Biochemist: The target is a HEAT repeat-containing protein from Streptosporangiales: MQTQTGDDLMARVLAHANDDDVLGSAANDLLEEVFAGYPVDNLRRLLRSDHEKIVRTGAWLLSELGELAAPLADELPALLASPLRQVRFFAVEAVLNAGDADGPLAARALALVRDGDDAVRWKVLSFLSAAETEQLAAGAEALEDAELKGLTEWLVRLDSEEVDPREVVARLEGGDRTARMFAAAAAARLSDEDDTNLLAHAATAEDEEIRSFALEQLDDLQ

The starting minibinder is: RFRRFFRFFRRIIRELLRELREEGGSISDLEDFFRRYVRRHIRSPSFRSRLYRRFLQFLFFLRD

Structure prediction before any mutation:
């Protein structure tokens, strides 16, 4: 429902983008208003702004809204292609949290495993490790890049078939960085409180990025 | 399911920002305030870790 409180918070975000304290407070309160029924479509105004901090705010809001962001799914392709690393990061998170099996969106998010920014790549690792099998399968179907398609199909197979852990280790130790990233995600998907061997192995990787990811995943299992 | 976690996180952020304003601090002090709040009120290590990661994402949109 359109509310004066929601409208005031929108105006506050738009007017105070360069004041971190005001922006942070207003954005968090606006998120609460959207969960309470403030129309999510109003966020298009933020996402389409020329102001960097305002677009970042809109992208963060989408990432926090989960399934409520569904009416804004048509905005995600542009956000995933944004020149702003924070926007790409939150767009990947938004695709994950929406959780539906939109193949083209999942494929666009998965392609960012090769992103130039380390935070964006880390978020794609999170996506690969946490996404539902059906979302990954839809992404694999939509992917045109043969390597990404094959690695994504491999993750989908791991969810449903008996797995030889040597497949994961071989890719973790291989020469292909993209395959090593997927293998780190595979280690996370296959590990639980009772069997952390693959994550422990990933935590010894030469890639600092993979080590850090694996250690975070081990912490989550405690 | 996830609604309770996100609602709880939003309440934490609102409370911390109010506390920060009352003490005359800046957004740069917020991480220390958050860490103390979580340690004081959350016992599960994995829940602390998830909250902290969510908080770092909040800072990531807000700060460079």
């Amino acid at each position: 429902m359109q509310t004066q409180t929601g409208d005031d918070l929108m105006a506050r975000v738009l007017a105070h983008a360069n004041d971190d304290d005001v922006l942070g407070s207003a954005a968090n309160d606006l998120l609460e208003e959207v969960f309470a029924g403030y129309p999510v479509d109003n966020l298009r105004r933020l996402l389409r702004s020329d102001h960097e901090k305002i677009v970042r705010t809109g992208a963060w809001l989408l990432s926090e809204l989960g399934e409520l962001a569904a009416p804004l799914a048509d905005e995600l392709p542009a956000l995933l292609a944004s020149p702003l690393r924070q926007v790409r990061f939150f767009a990947v998170e938004a695709v994950l949290n929406a959780g539906d099996a939109d193949g083209p969106l999942a494929a666009r998010a998965l392609a960012l495993v090769r992103d130039g920014d380390d935070a964006v790549r880390w978020k794609v690792l999170s996506f690969l490790s946490a996404a539902e099998t059906e979302q990954l399968a839809a992404g694999a179907e939509a992917l045109e890049d043969a390597e990404l398609k094959g690695l994504t199909e491999w993750l989908v197979r791991l969810d449903s078939e008996e797995v030889d852990p040597r497949e994961v280790v071989a890719r973790l130790e291989g020469g292909d960085r993209t395959a090593r990233m997927f293998a780190a995600a595979a280690a996370a998907r296959l590990s639980d409180e009772d069997d952390t061997n693959l994550l422990a192995h990933a935590a010894t990787a030469e890639d600092e990025e993979i080590r850090s990811f694996a250690l975070e995943q081990l912490d989550d299992l405690q | 399911r996830f609604r309770r976690f996100f609602r709880f996180f939003r309440r934490i952020i609102r409370e911390l920002l109010r506390e920060l304003r009352e003490e005359g601090g800046s957004i740069s002090d917020l991480e220390d305030f958050f860490r103390r709040y979580v340690r004081r009120h959350i016992r599960s290590p994995s829940f602390r870790s998830r909250l902290y990661r969510r908080f770092l994402q909040f800072l990531f949109f807000l700060r460079d």

The structures and binding effects here are computed, not measured, and may be mistaken.

Suppose the binder gets R to Y at position 14 and F to N at position 60. R14 forms salt bridges with target D29 and E32, while F60 rests against target R85, Q86, F89, F90 and A119. What happens to binding?

Structural biologist: It likely weakens sharply, and no reliable bound structure emerges. Losing both charge pairing and a large hydrophobic contact could explain that, though the effects cannot be separated. The starting design remains the parent.

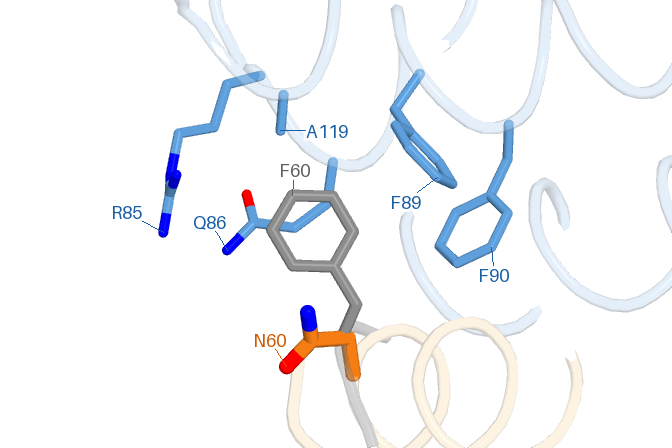
F60N overlaid on the parent's pose near target F89 and F90, with the old side chain gray, the new one orange and target residues blue. Dashes in these pictures mark polar contacts in a single prediction; some don't hold up in repeat predictions, and the text doesn't count them.

Biochemist: Explain what F to E at position 60 and L to K at position 62 do. Binder L62 touches target D20, L23 and G24, and its backbone hydrogen-bonds to K53.

Structural biologist: They greatly impair predicted binding, leaving no dependable pose, and are dropped. Burying charges where two hydrophobic side chains sat is probably costly.

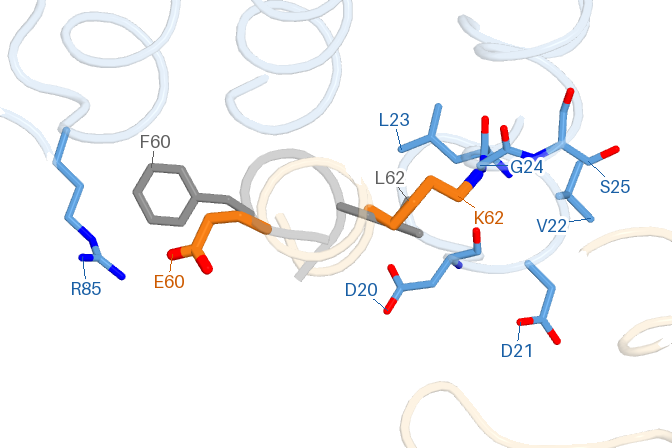
F60E and L62K overlaid on the parent's pose near target D20, L23 and R85.

Biochemist: Is binding worse or better with R to Y at position 10? This first-helix arginine touches target L31, E32 and F35, pairs with E32 and hydrogen-bonds to N28 through a backbone contact.

Structural biologist: Better, most likely, so this becomes the parent. Y10 keeps the N28 bond and lies against E32 and F35. Its own salt bridge goes, as does one between binder R54 and target E93, suggesting that nonpolar packing matters more here than charge.

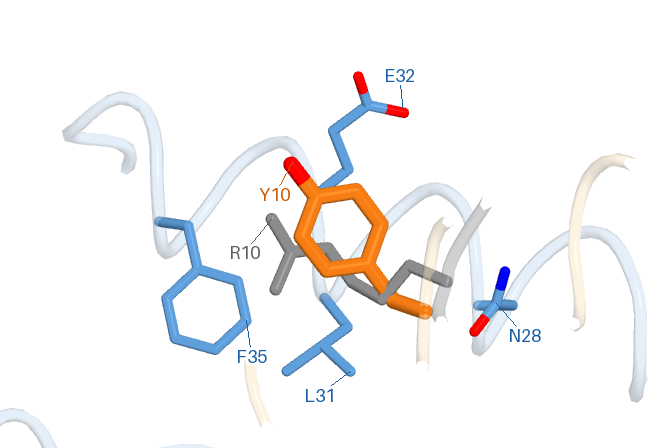
R10Y beside target N28, L31, E32 and F35.

Biochemist: What do you anticipate from L to F at position 17 with R to K at position 54? Binder L17 touches target S25, and R54 pairs with target E64.

Structural biologist: A predicted improvement, and both carry forward. F17 covers target D21, G24 and S25, K54 preserves the salt bridge, and binder Y10 now reaches E64. The ring may suit the flat surface around the glycine, but neither mutation is isolated.

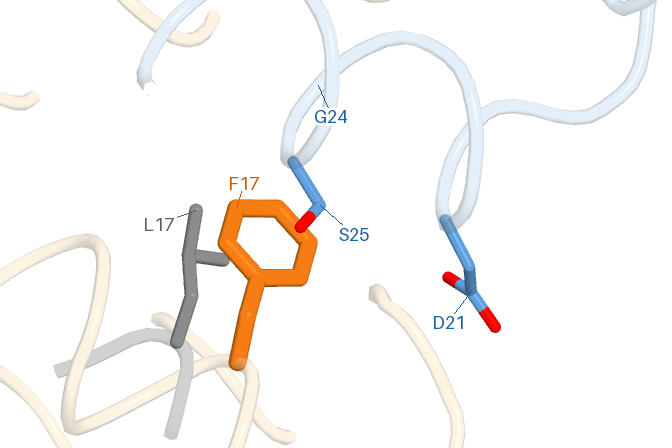
L17F beside target D21, G24 and S25.

Biochemist: State how F to M at position 6 alters the interaction. Binder F6 has no consistent target contact.

Structural biologist: The modelled interaction is about the same, so the parent stays. M6 only grazes target E64, apparently too little to matter.

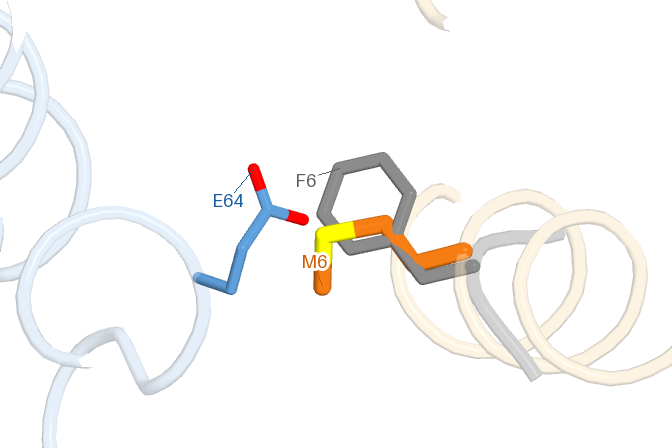
F6M near target E64.

Biochemist: Does F to M at position 6 together with Y to I at position 10 weaken or strengthen the grip? Binder F6 is largely free, while Y10 contacts target N28, L31, E32, F35 and E64.

Structural biologist: It is predicted to strengthen it, giving a new parent. I10 keeps those contacts except E64. M6 settles against target F35 and E64, and binder F2 gains E64, L65 and G66. Since M6 alone changes little, the gain probably comes from isoleucine or the pairing, perhaps because a smaller residue lets the helix sit closer.

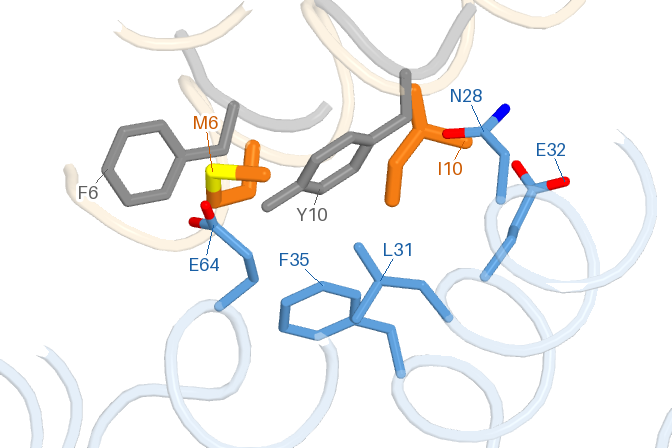
Y10I and F6M beside target L31, E32, F35 and E64.

Biochemist: Suppose we introduce R to L at position 21 and F to V at position 61. Binder R21 brushes target S25. F61, in the third helix, nestles among target L23, A27, T57, W60 and F90, with a backbone bond to R56. What happens?

Structural biologist: Binding probably weakens greatly, so neither is kept. L21 makes no lasting contact, and V61 retains T57, W60, F90 and the R56 bond. Short, branched valine may fill the pocket poorly, although L21 could contribute.

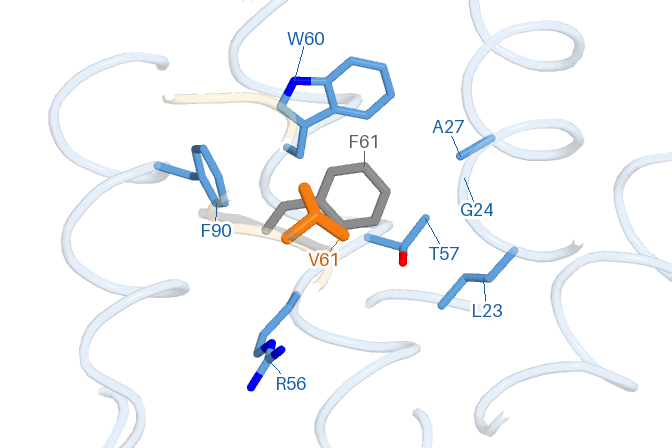
F61V among target L23, A27, T57, W60 and F90.

Biochemist: Explain the effect of R to Y at position 14 with L to D at position 62. Binder R14 pairs with target D29 and E32, and L62 lies against D20, L23 and G24.

Structural biologist: They severely impair predicted binding, with no trustworthy pose, and the parent stands. Plausibly, tyrosine forfeits the salt bridges while aspartate brings a negative charge near target D20.

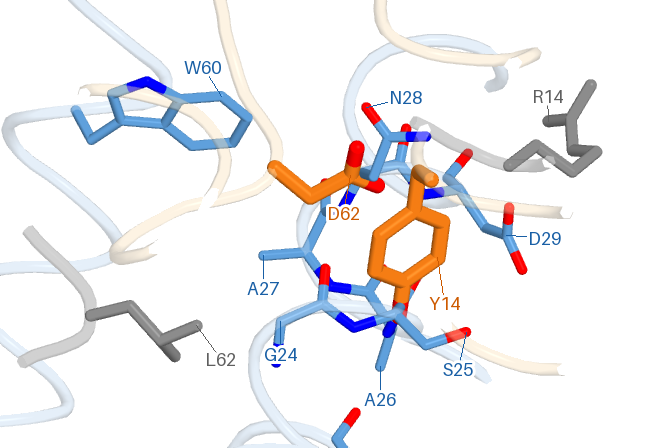
L62D and R14Y overlaid on the parent's pose near target G24, N28 and D29.

Biochemist: Is binding worse or better with Q to E at position 57 and F to Q at position 61? Binder Q57 touches target F89 and hydrogen-bonds to K123, while F61 fills the pocket by W60.

Structural biologist: Much worse, most likely, and both are discarded. E57 gains a salt bridge to K123 but sits near the like charges of target E64 and E93. Q61 hydrogen-bonds to T57 and still touches W60 and F90. Repulsion, a polar group in a hydrophobic pocket, or both may be responsible.

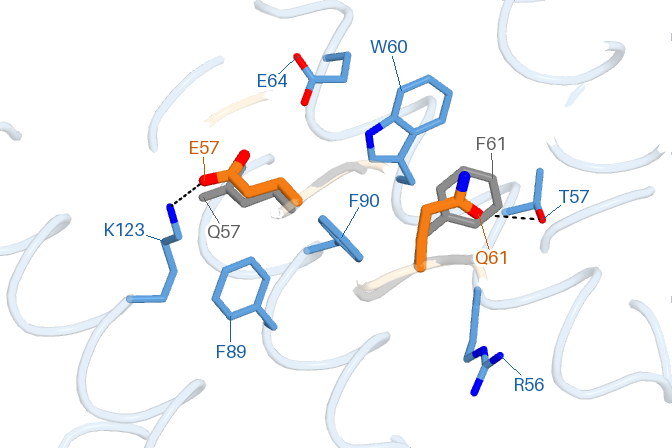
F61Q and Q57E near target T57, W60, E64 and K123.

Biochemist: What do you anticipate from R to S at position 63? In the binder's tail, R63 pairs with target D20 and makes a backbone bond to R56.

Structural biologist: Essentially no predicted change, and the parent stays. S63 only skims both residues, so these links seem dispensable, perhaps because the tail is flexible.

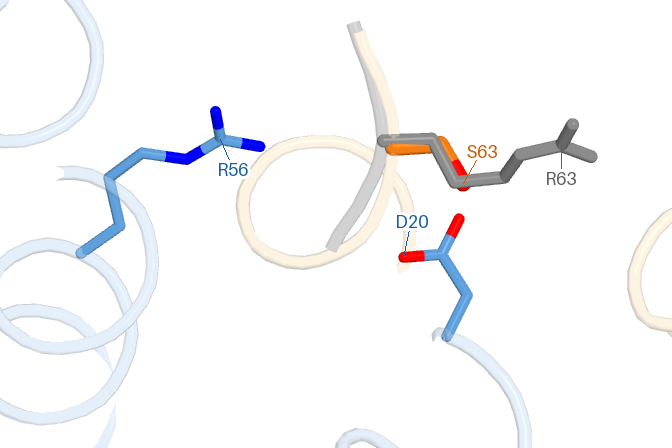
R63S near target D20 and R56.

Biochemist: State how I to K at position 10 and F to Y at position 61 alter the interaction. Binder I10 lies against target L31, E32 and F35, and F61 occupies the W60 pocket.

Structural biologist: The modelled interaction is greatly diminished, so neither carries forward. K10 keeps the same partners, while Y61 loses target L23 and hydrogen-bonds to T57. The contacts explain little, but partly burying a charge or a hydroxyl could be expensive.

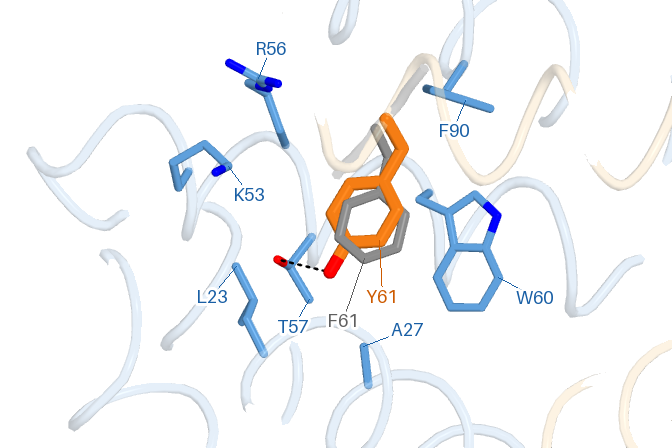
F61Y among target L23, A27, T57, W60 and F90.

Biochemist: Does R to M at position 3 weaken or strengthen the grip? Binder R3 leans on target F35 and hydrogen-bonds to its backbone.

Structural biologist: Neither, as predicted, so R3 remains. M3 still leans on F35, suggesting that the hydrogen bond adds little.

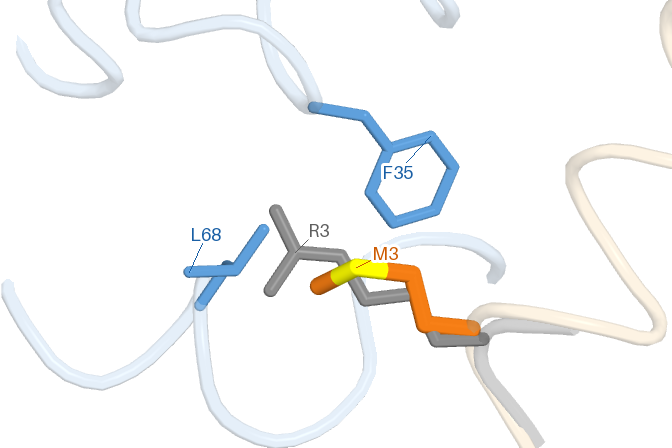
R3M near target F35 and L68.

Biochemist: Suppose the binder gets I to L at position 13 and R to K at position 63. I13 touches target N28, and R63 links to D20 and R56. What happens?

Structural biologist: Probably little change, and the parent is retained. L13 still touches N28. K63 keeps the R56 bond but loses the D20 salt bridge, again suggesting that it is optional.

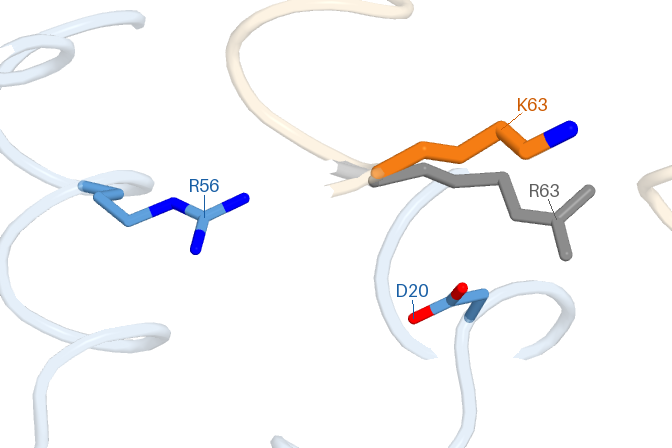
R63K near target D20 and R56.

Biochemist: Explain what F to M at position 61 does. Binder F61 contacts target L23, A27, T57, W60 and F90.

Structural biologist: It leaves predicted binding roughly unchanged and is not adopted. M61 keeps T57, W60 and F90, and the binder's tail gains backbone bonds to target R56 and R85. Like valine, it misses L23 and A27, so those losses alone cannot explain the earlier decline. A long, nonpolar side chain seems sufficient.

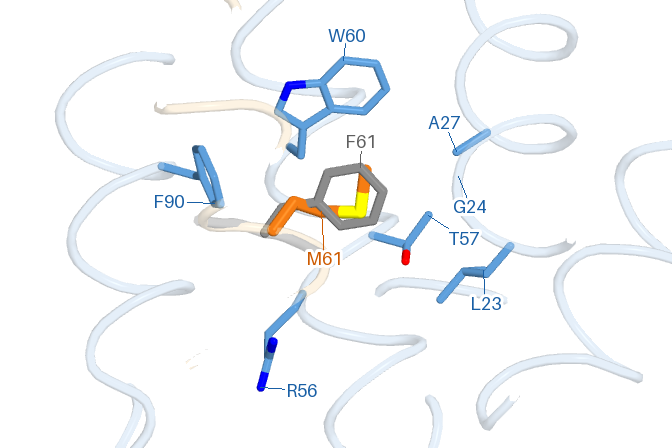
F61M among target L23, A27, T57, W60 and F90.

Biochemist: Is binding worse or better with F to W at position 60 and L to R at position 62? Binder F60 rests by target F89 and F90, and L62 by L23 and G24.

Structural biologist: Far worse, most likely, with no credible pose, so both are dropped. Tryptophan may be too bulky, or arginine too polar for its site.

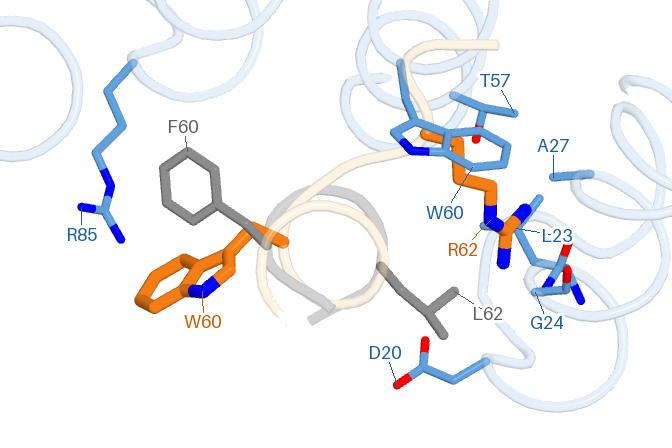
F60W and L62R overlaid on the parent's pose near target L23, W60 and R85.

Biochemist: Which design is best overall, and what does this target want?

Structural biologist: The best carries M6, I10, F17 and K54, and is predicted to bind far better than the start: RFRRFMRFFIRIIRELFRELREEGGSISDLEDFFRRYVRRHIRSPSFRSRLYRKFLQFLFFLRD

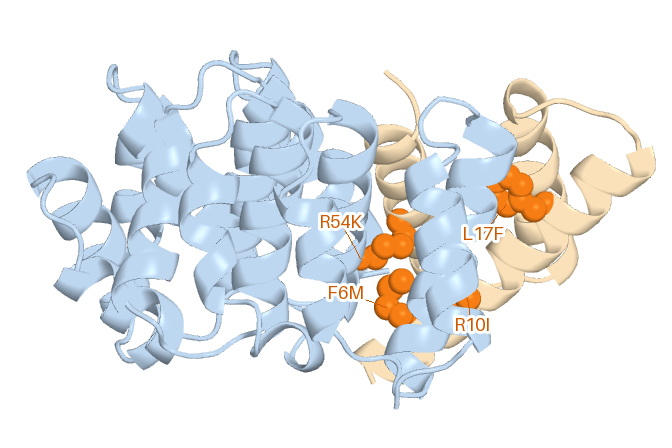
The final complex, with the target pale blue, the binder pale orange and side chains that differ from the start as orange spheres.

The predictions favor a hydrophobic third helix: binder F60 against target F89 and F90, F or M at 61 beside target W60, and L62 against target L23. On the first helix, they favor compact, nonpolar I10 with M6 around target F35, and F17 over target G24, though F17 is only seen together with K54.

They also support keeping binder R14 by target D29 and E32, a positive residue at 54 by target E64, and neutral Q57. Binder positions 3, 13 and 63 appear more forgiving. Designs with charges at 60 or 62, or with short or polar residues at 61, all fare badly, although each includes another mutation. Above all, the predictions argue against trading hydrophobic packing for a new hydrogen bond or salt bridge.